The target is an ATP-binding cassette domain-containing protein from Coriobacteriia, possibly just one domain of it: MENPAFLPSRSGKENLELLASINNRIGSEQIEQVIAMVGLDPHDRRPFKKYSLGMKQRLGIAAAIMESPDIVLLDEPTNALDSSGVTMVKRVVAAQRARGATVVLTCHDREILYELADEVYAMAEGRIQSHMILKGAIKDANHA

The starting design is a 64-residue minibinder: MSEEEKALVKRFVELAKSKDGDKEDIRKLVREIIRFYAENGESVKDLLRFLRAFGRLLNLFRRS

Predicted complex (target, then binder):
Amino acid sequence: MENPAFLPSRSGKENLELLASINNRIGSEQIEQVIAMVGLDPHDRRPFKKYSLGMKQRLGIAAAIMESPDIVLLDEPTNALDSSGVTMVKRVVAAQRARGATVVLTCHDREILYELADEVYAMAEGRIQSHMILKGAIKDANHA
Amino acid sequence: MSEEEKALVKRFVELAKSKDGDKEDIRKLVREIIRFYAENGESVKDLLRFLRAFGRLLNLFRRS
Repeated sequence: MENPAFLPSRSGKENLELLASINNRIGSEQIEQVIAMVGLDPHDRRPFKKYSLGMKQRLGIAAAIMESPDIVLLDEPTNALDSSGVTMVKRVVAAQRARGATVVLTCHDREILYELADEVYAMAEGRIQSHMILKGAIKDANHA
Repeated sequence: MSEEEKALVKRFVELAKSKDGDKEDIRKLVREIIRFYAENGESVKDLLRFLRAFGRLLNLFRRS
């Protein structure tokens, strides 16, 4: 996943507060809740540059969902995550679906993709190779 | 810009400004955008960039 423009010298919470200030729709309490939801400590004062790759990935997911958008975009959300992180991604996607959001994600792991998606587009070299509908509602793209 | 692409952009703006659009209309438009990008050999990065812009406009025009 490409990182949002996170500031390396600021904590995860400070970064999310800065991003949230653009729309001014959520406060510190909601930000702490989403940080906890992705398996991070909302009171961790370490700068982002000291986060492990998995912690950086989790913060990116928190940023993507924190304002409850109608469209949620997740680019390789399980990359750099262990089994507990994959479980968290599944729960996050389920929660976004439950509130009626459209979730679009890319995922190179076919088993995980089929667990998450209602529809799958297989793509290679910028082209769709196949399209499969598992349930109606969510579209997904996968690189090979 | 093709006429099909212009039509998609117009529908995108109209849906973003509408208070009557529902979550199913958003899903349908997202599917059409994905299909358009796929059928025209566009990159996934460009698709995600376009969808991110659409999501931002939707947030700007709509009140929850």

The binder's second and third helices lay across target strands bearing Ile71, Leu73, Thr102, Val104 and Tyr121, with the target's Arg25, Asp70 and Glu119 nearby. All structures and binding effects here came from computation, with nothing measured.

With Arg27Tyr/Arg31Ser in place, the binder was predicted to engage the target about as well as the starting design. Tyr27 gave up arginine's hydrogen bonds to the target backbone but made one to target Glu119, perhaps offsetting the salt bridge lost at position 31.

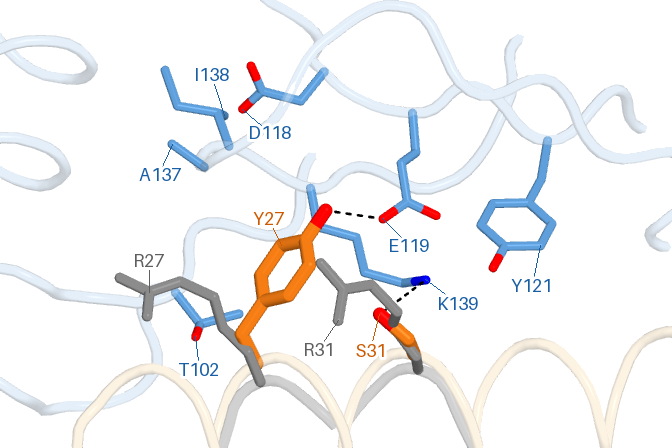
Arg27Tyr/Arg31Ser near target Glu119 and Lys139, with old side chains gray, new ones orange and target residues blue. In every panel, a dashed line is a polar contact in that particular model; the discussion ignores those that don't recur across predictions.

Ile26Arg/Gly41Thr made the modelled hold far looser, leaving no reliable pose. Ile26, on the second helix, had rested against target Asp70 and Ile71, while the loop residue Gly41 hardly reached the target. Losing that nonpolar packing or the glycine's flexibility could have been responsible.

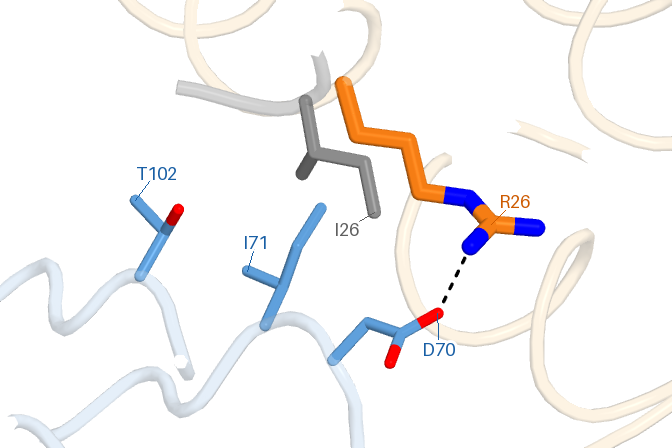
Ile26Arg beside target Asp70, Ile71 and Thr102.

Ile34Asp/Val44Gln/Leu60Arg seemed to hurt predicted binding badly, and the binder could not be placed with confidence. Ile34 had covered target Tyr121 and Val44 had met target Met123, whereas Leu60 was peripheral. Polar replacements probably suited those greasy partners poorly.

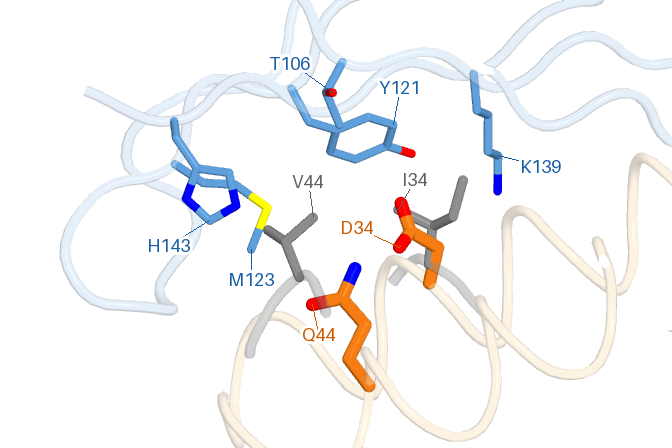
Ile34Asp/Val44Gln laid onto the earlier pose, near target Tyr121 and Met123.

The Glu42Gln/Leu51Glu mutant was predicted to engage far worse than the starting design, with no dependable pose. Glu42 had only brushed the target, but Leu51, on the third helix, had sat against target Leu73 and Val104. Burying a carboxylate there would likely be costly.

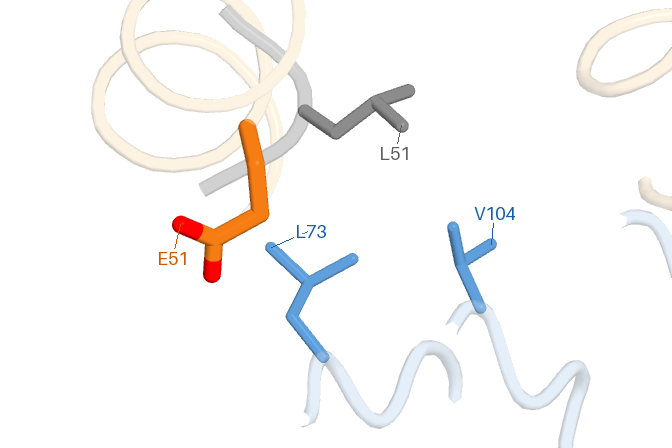
Leu51Glu laid onto the earlier pose, facing target Leu73 and Val104.

Val30Glu/Arg31Tyr greatly loosened the computed grip and left the pose uncertain. It put a charge where Val30 had nestled against target Ile71 and Thr102, and removed Arg31's salt bridge to target Glu119. Since the mutant with Ser31 had coped without that bridge, Glu30 was the likelier culprit.

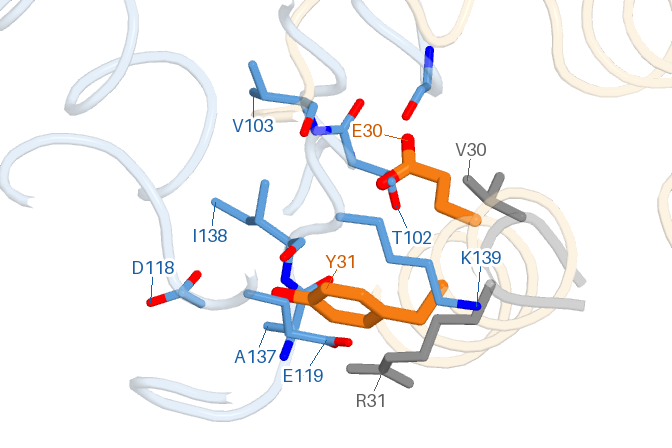
Val30Glu/Arg31Tyr laid onto the earlier pose, near target Thr102 and Glu119.

Val30Ala/Leu58Val appeared to harm predicted binding, and again no convincing pose emerged. Both swaps stayed nonpolar but shortened side chains, one facing target Ile71 and Thr102, the other target Asp70. They may have left the interface underfilled.

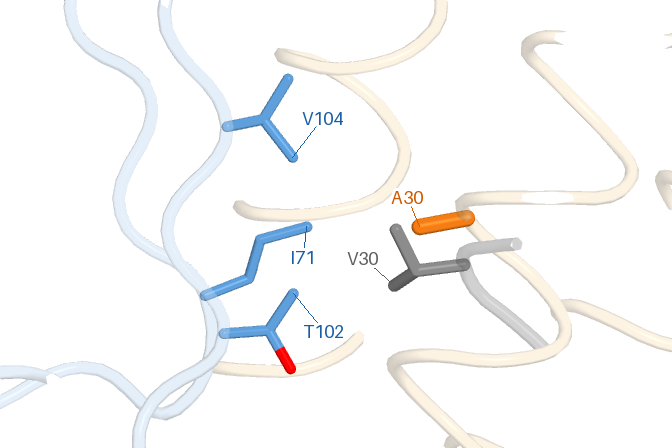
Val30Ala beside target Ile71, Thr102 and Val104.

With Arg31Gln/Gly55Arg, modelled engagement improved, and this mutant became the current lead. Gln31 traded the salt bridge with target Glu119 for a hydrogen bond and removed a positive charge from beside target Lys139. Arg55 leaned on target Ile71, which glycine had scarcely reached. Either change could have helped, as could replacing a flexible glycine within a helix.

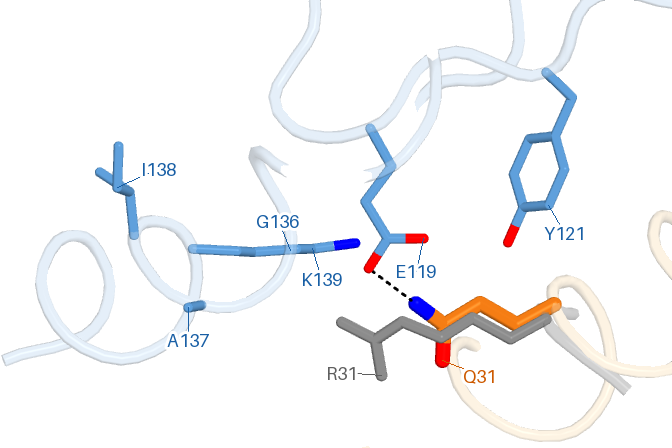
Arg31Gln near target Glu119, Tyr121 and Lys139.

Leu47Ile/Leu48Met gave a looser predicted hold than the current lead. Position 47 had no lasting target contact either way, while position 48 moved from target Asp75 to Leu73. Binder Leu58 also lost touch with target Ile71. Isoleucine, branched close to the backbone, may have disturbed the third helix.

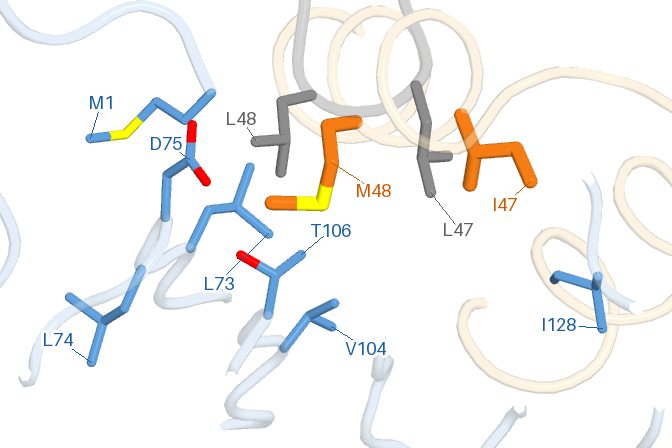
Leu47Ile/Leu48Met near target Leu73, Asp75 and Val104.

Glu42Leu/Leu48Met/Asn59Gln seemed to help computed binding, and all three swaps were carried forward. Leu42 grazed target Met123, Met48 left target Asp75 for light contact with Leu73, Leu74 and Val104, and Gln59 kept the backbone hydrogen bond to target Arg25. These modest changes did not clearly explain the gain, but Met48 was evidently compatible with an improvement.

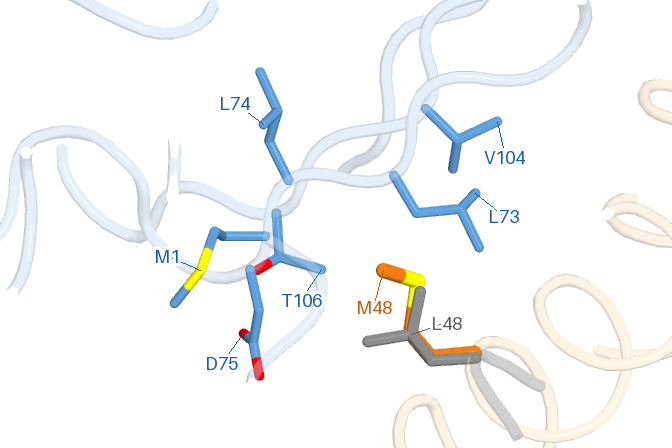
Leu48Met among target Leu73, Leu74, Asp75 and Val104.

Carrying Arg52Asn/Phe54Thr, the binder was expected to engage less well than the current lead, and its pose shifted. Asn52 still met target Leu73 but lost target Glu2. Thr54 barely reached target Ile71, which the phenylalanine ring had covered, so both replacements were probably too short.

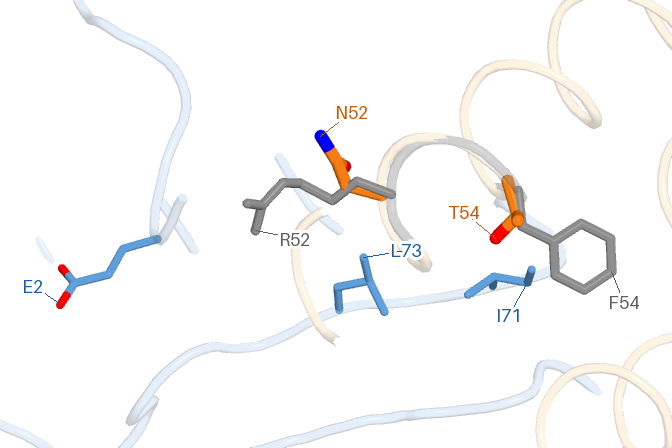
Arg52Asn/Phe54Thr near target Glu2, Ile71 and Leu73.

Lys23Tyr/Met48Leu weakened the modelled grip. Tyr23 lay against target Gly100 and Ala101 but lacked lysine's hydrogen bond to the backbone of target Arg99, and Leu48 returned to target Asp75. The binder moved, and its Gln59 lost the bond to target Arg25. Either swap might have caused the decline.

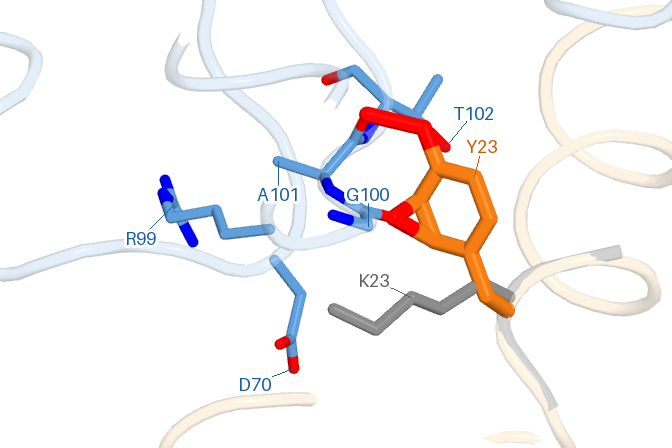
Lys23Tyr near target Arg99, Gly100 and Ala101.

Lys23Arg/Val44Asn appeared to hurt predicted binding. Arg23 preserved lysine's contacts and added a salt bridge to target Asp70, while Asn44 stayed on target Met123 and hydrogen-bonded to target Ser130. The contacts did not explain the loss, though stripping water from an amide beside methionine may have carried a cost.

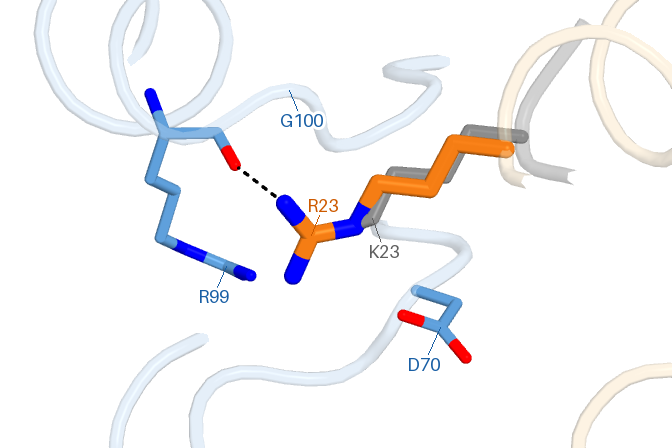
Lys23Arg beside target Asp70, Arg99 and Gly100.

With Val30Leu/Arg35Phe/Ala38Gly, computed engagement fell far below the current lead, and no trustworthy pose remained. Leucine may have crowded the space Val30 filled against target Ile71 and Thr102. Phe35 replaced a light contact with target Tyr121, while Gly38 removed a methyl group from target Met123 and could have weakened the second helix.

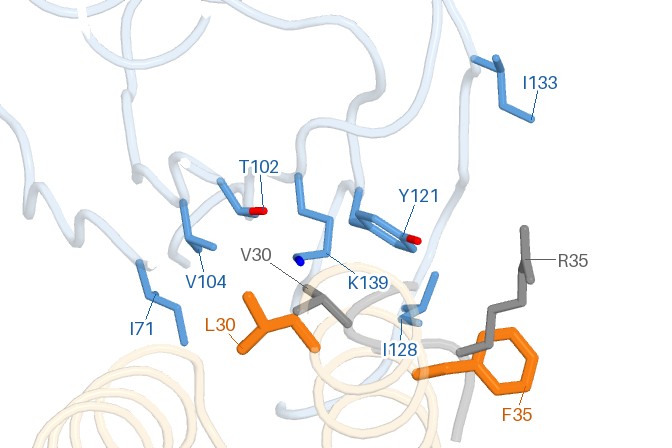
Val30Leu/Arg35Phe near target Ile71, Thr102 and Tyr121.

Gln31Arg/Arg55Gln tightened the predicted hold and became the current lead. The restored Arg31 regained its salt bridge to target Glu119 and lay along target Ile133 and Lys135. Gln55 gave up a salt bridge to target Glu2, but kept the packing on target Ile71 and added a hydrogen bond to its backbone. An amide plausibly suits that spot because it can pair with an exposed strand backbone.

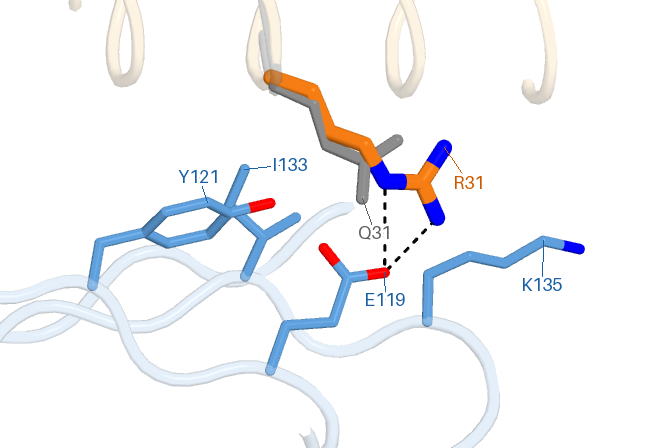
Gln31Arg near target Glu119, Ile133 and Lys135.

Arg27Tyr/Ala38Val/Ser43Glu seemed to make little difference to modelled binding, and the current lead stayed. Tyr27 exchanged a hydrogen bond to the backbone of target Gly100 for one to target Glu119. Val38 settled against target Tyr121 and Met123, while Glu43 made no consistent contact. The extra packing brought no net benefit.

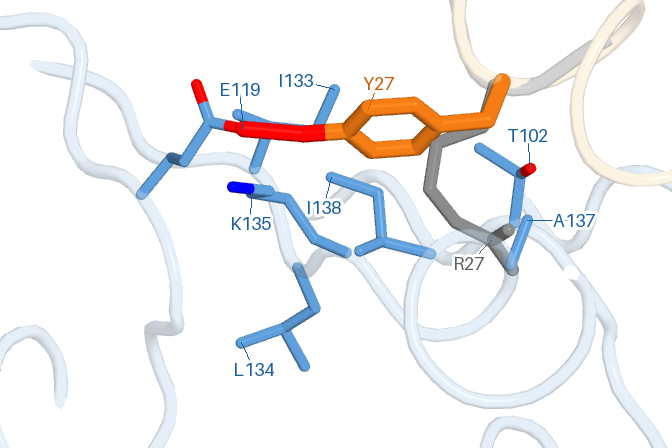
Arg27Tyr near target Glu119, Ile133 and Lys135.

The Ser43Glu/Phe54Pro mutant was predicted to engage far worse, without a credible pose. Glu43 had just been tolerated in other company, which pointed toward the proline. It removed the ring that covered target Ile71 and, lacking a backbone NH, probably disrupted the third helix.

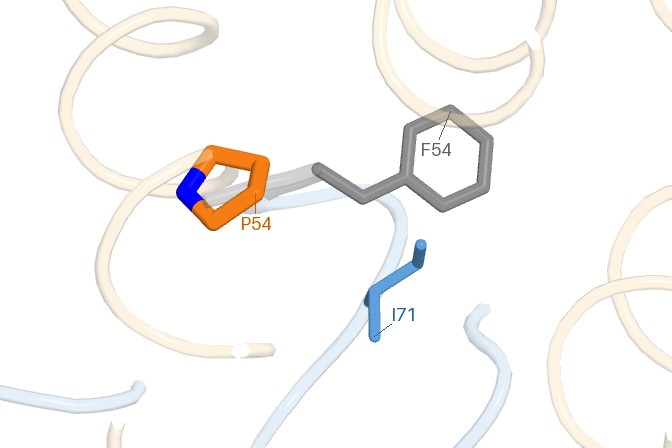
Phe54Pro beside target Ile71.

Gln55Ala/Arg63Asn loosened the computed hold and shifted the binder. Ala55 still touched target Ile71 but could not hydrogen-bond to its backbone. Near the binder's tail, Asn63 stayed against target Arg25 but lost the hydrogen bonds to that residue and to target Asn23. Losses at either position could have mattered.

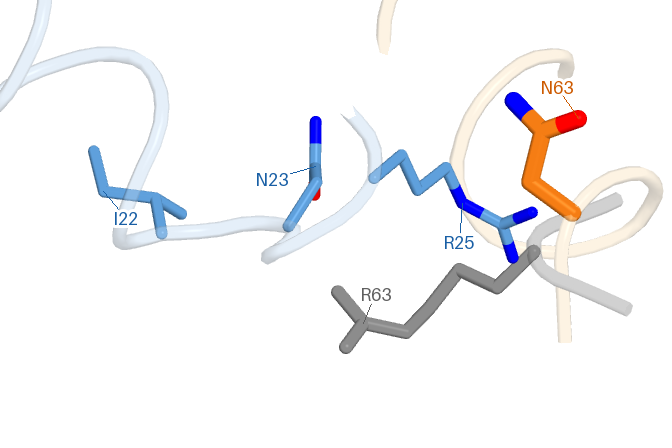
Arg63Asn near target Ile22, Asn23 and Arg25.

Ser43Glu/Gln55Arg seemed to damage predicted binding severely. The pose moved, and Glu43 formed a salt bridge with target Arg127, while Arg55 touched target Ile71 without glutamine's hydrogen bond. Arginine had served in earlier leads, so the size of the drop may have reflected the combination and the altered pose.

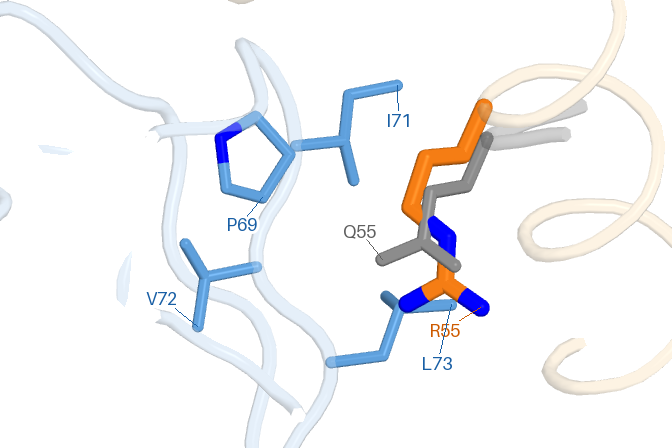
Gln55Arg near target Pro69, Ile71 and Leu73.

With Tyr37Leu/Leu42Ser/Gln55Phe, modelled engagement was far worse than with the current lead. Leu37 lost tyrosine's faint contact with target Met123, Ser42 only skimmed the surface, and Phe55 met target Ile71 without a hydrogen bond. The binder shifted, pulling its Val30 off target Thr102 and its Ile34 off target Val104, which may have contributed.

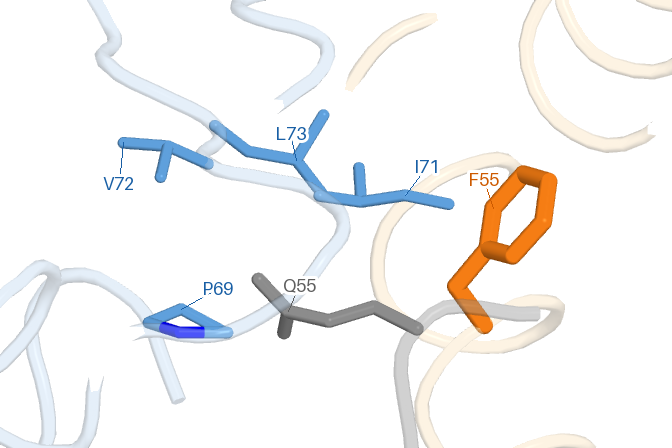
Gln55Phe near target Pro69, Ile71 and Leu73.

The best design overall was therefore the lead produced by Gln31Arg/Arg55Gln. It differed from the start by Glu42Leu/Leu48Met/Gly55Gln/Asn59Gln, had a confidently modelled interface and was predicted to bind far better.

Its sequence was: MSEEEKALVKRFVELAKSKDGDKEDIRKLVREIIRFYAENGLSVKDLMRFLRAFQRLLQLFRRS

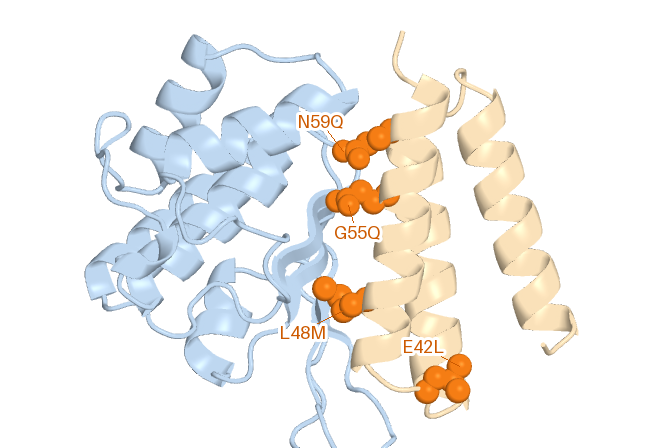
The final complex, with the target pale blue, the binder pale orange and side chains that differ from the start as orange spheres.

For this target, the predictions favored a well-fitted nonpolar center, though swaps always came in groups, so individual preferences remain inferences. The binder's Ile26, Val30, Phe54 and Leu58 surrounded target Ile71, while its Ile34, Val44, Met48 and Leu51 covered target Val104, Tyr121, Met123 and Leu73. Position 30 seemed to need valine's size, since mutants with smaller, larger or charged residues there all fared worse.

Around that center, the predictions favored polar side chains with specific partners: binder Gln55 with the backbone of target Ile71, Arg31 with target Glu119, Lys23 with target Asp70 and the Arg99 backbone, and Arg63 with target Asn23 and Arg25. Binder position 27 accepted arginine or tyrosine. The predictions weighed against burying charges in the center, shrinking its side chains, or putting proline or glycine into the contacting helices, and an extra salt bridge at the rim was no guarantee of a better design.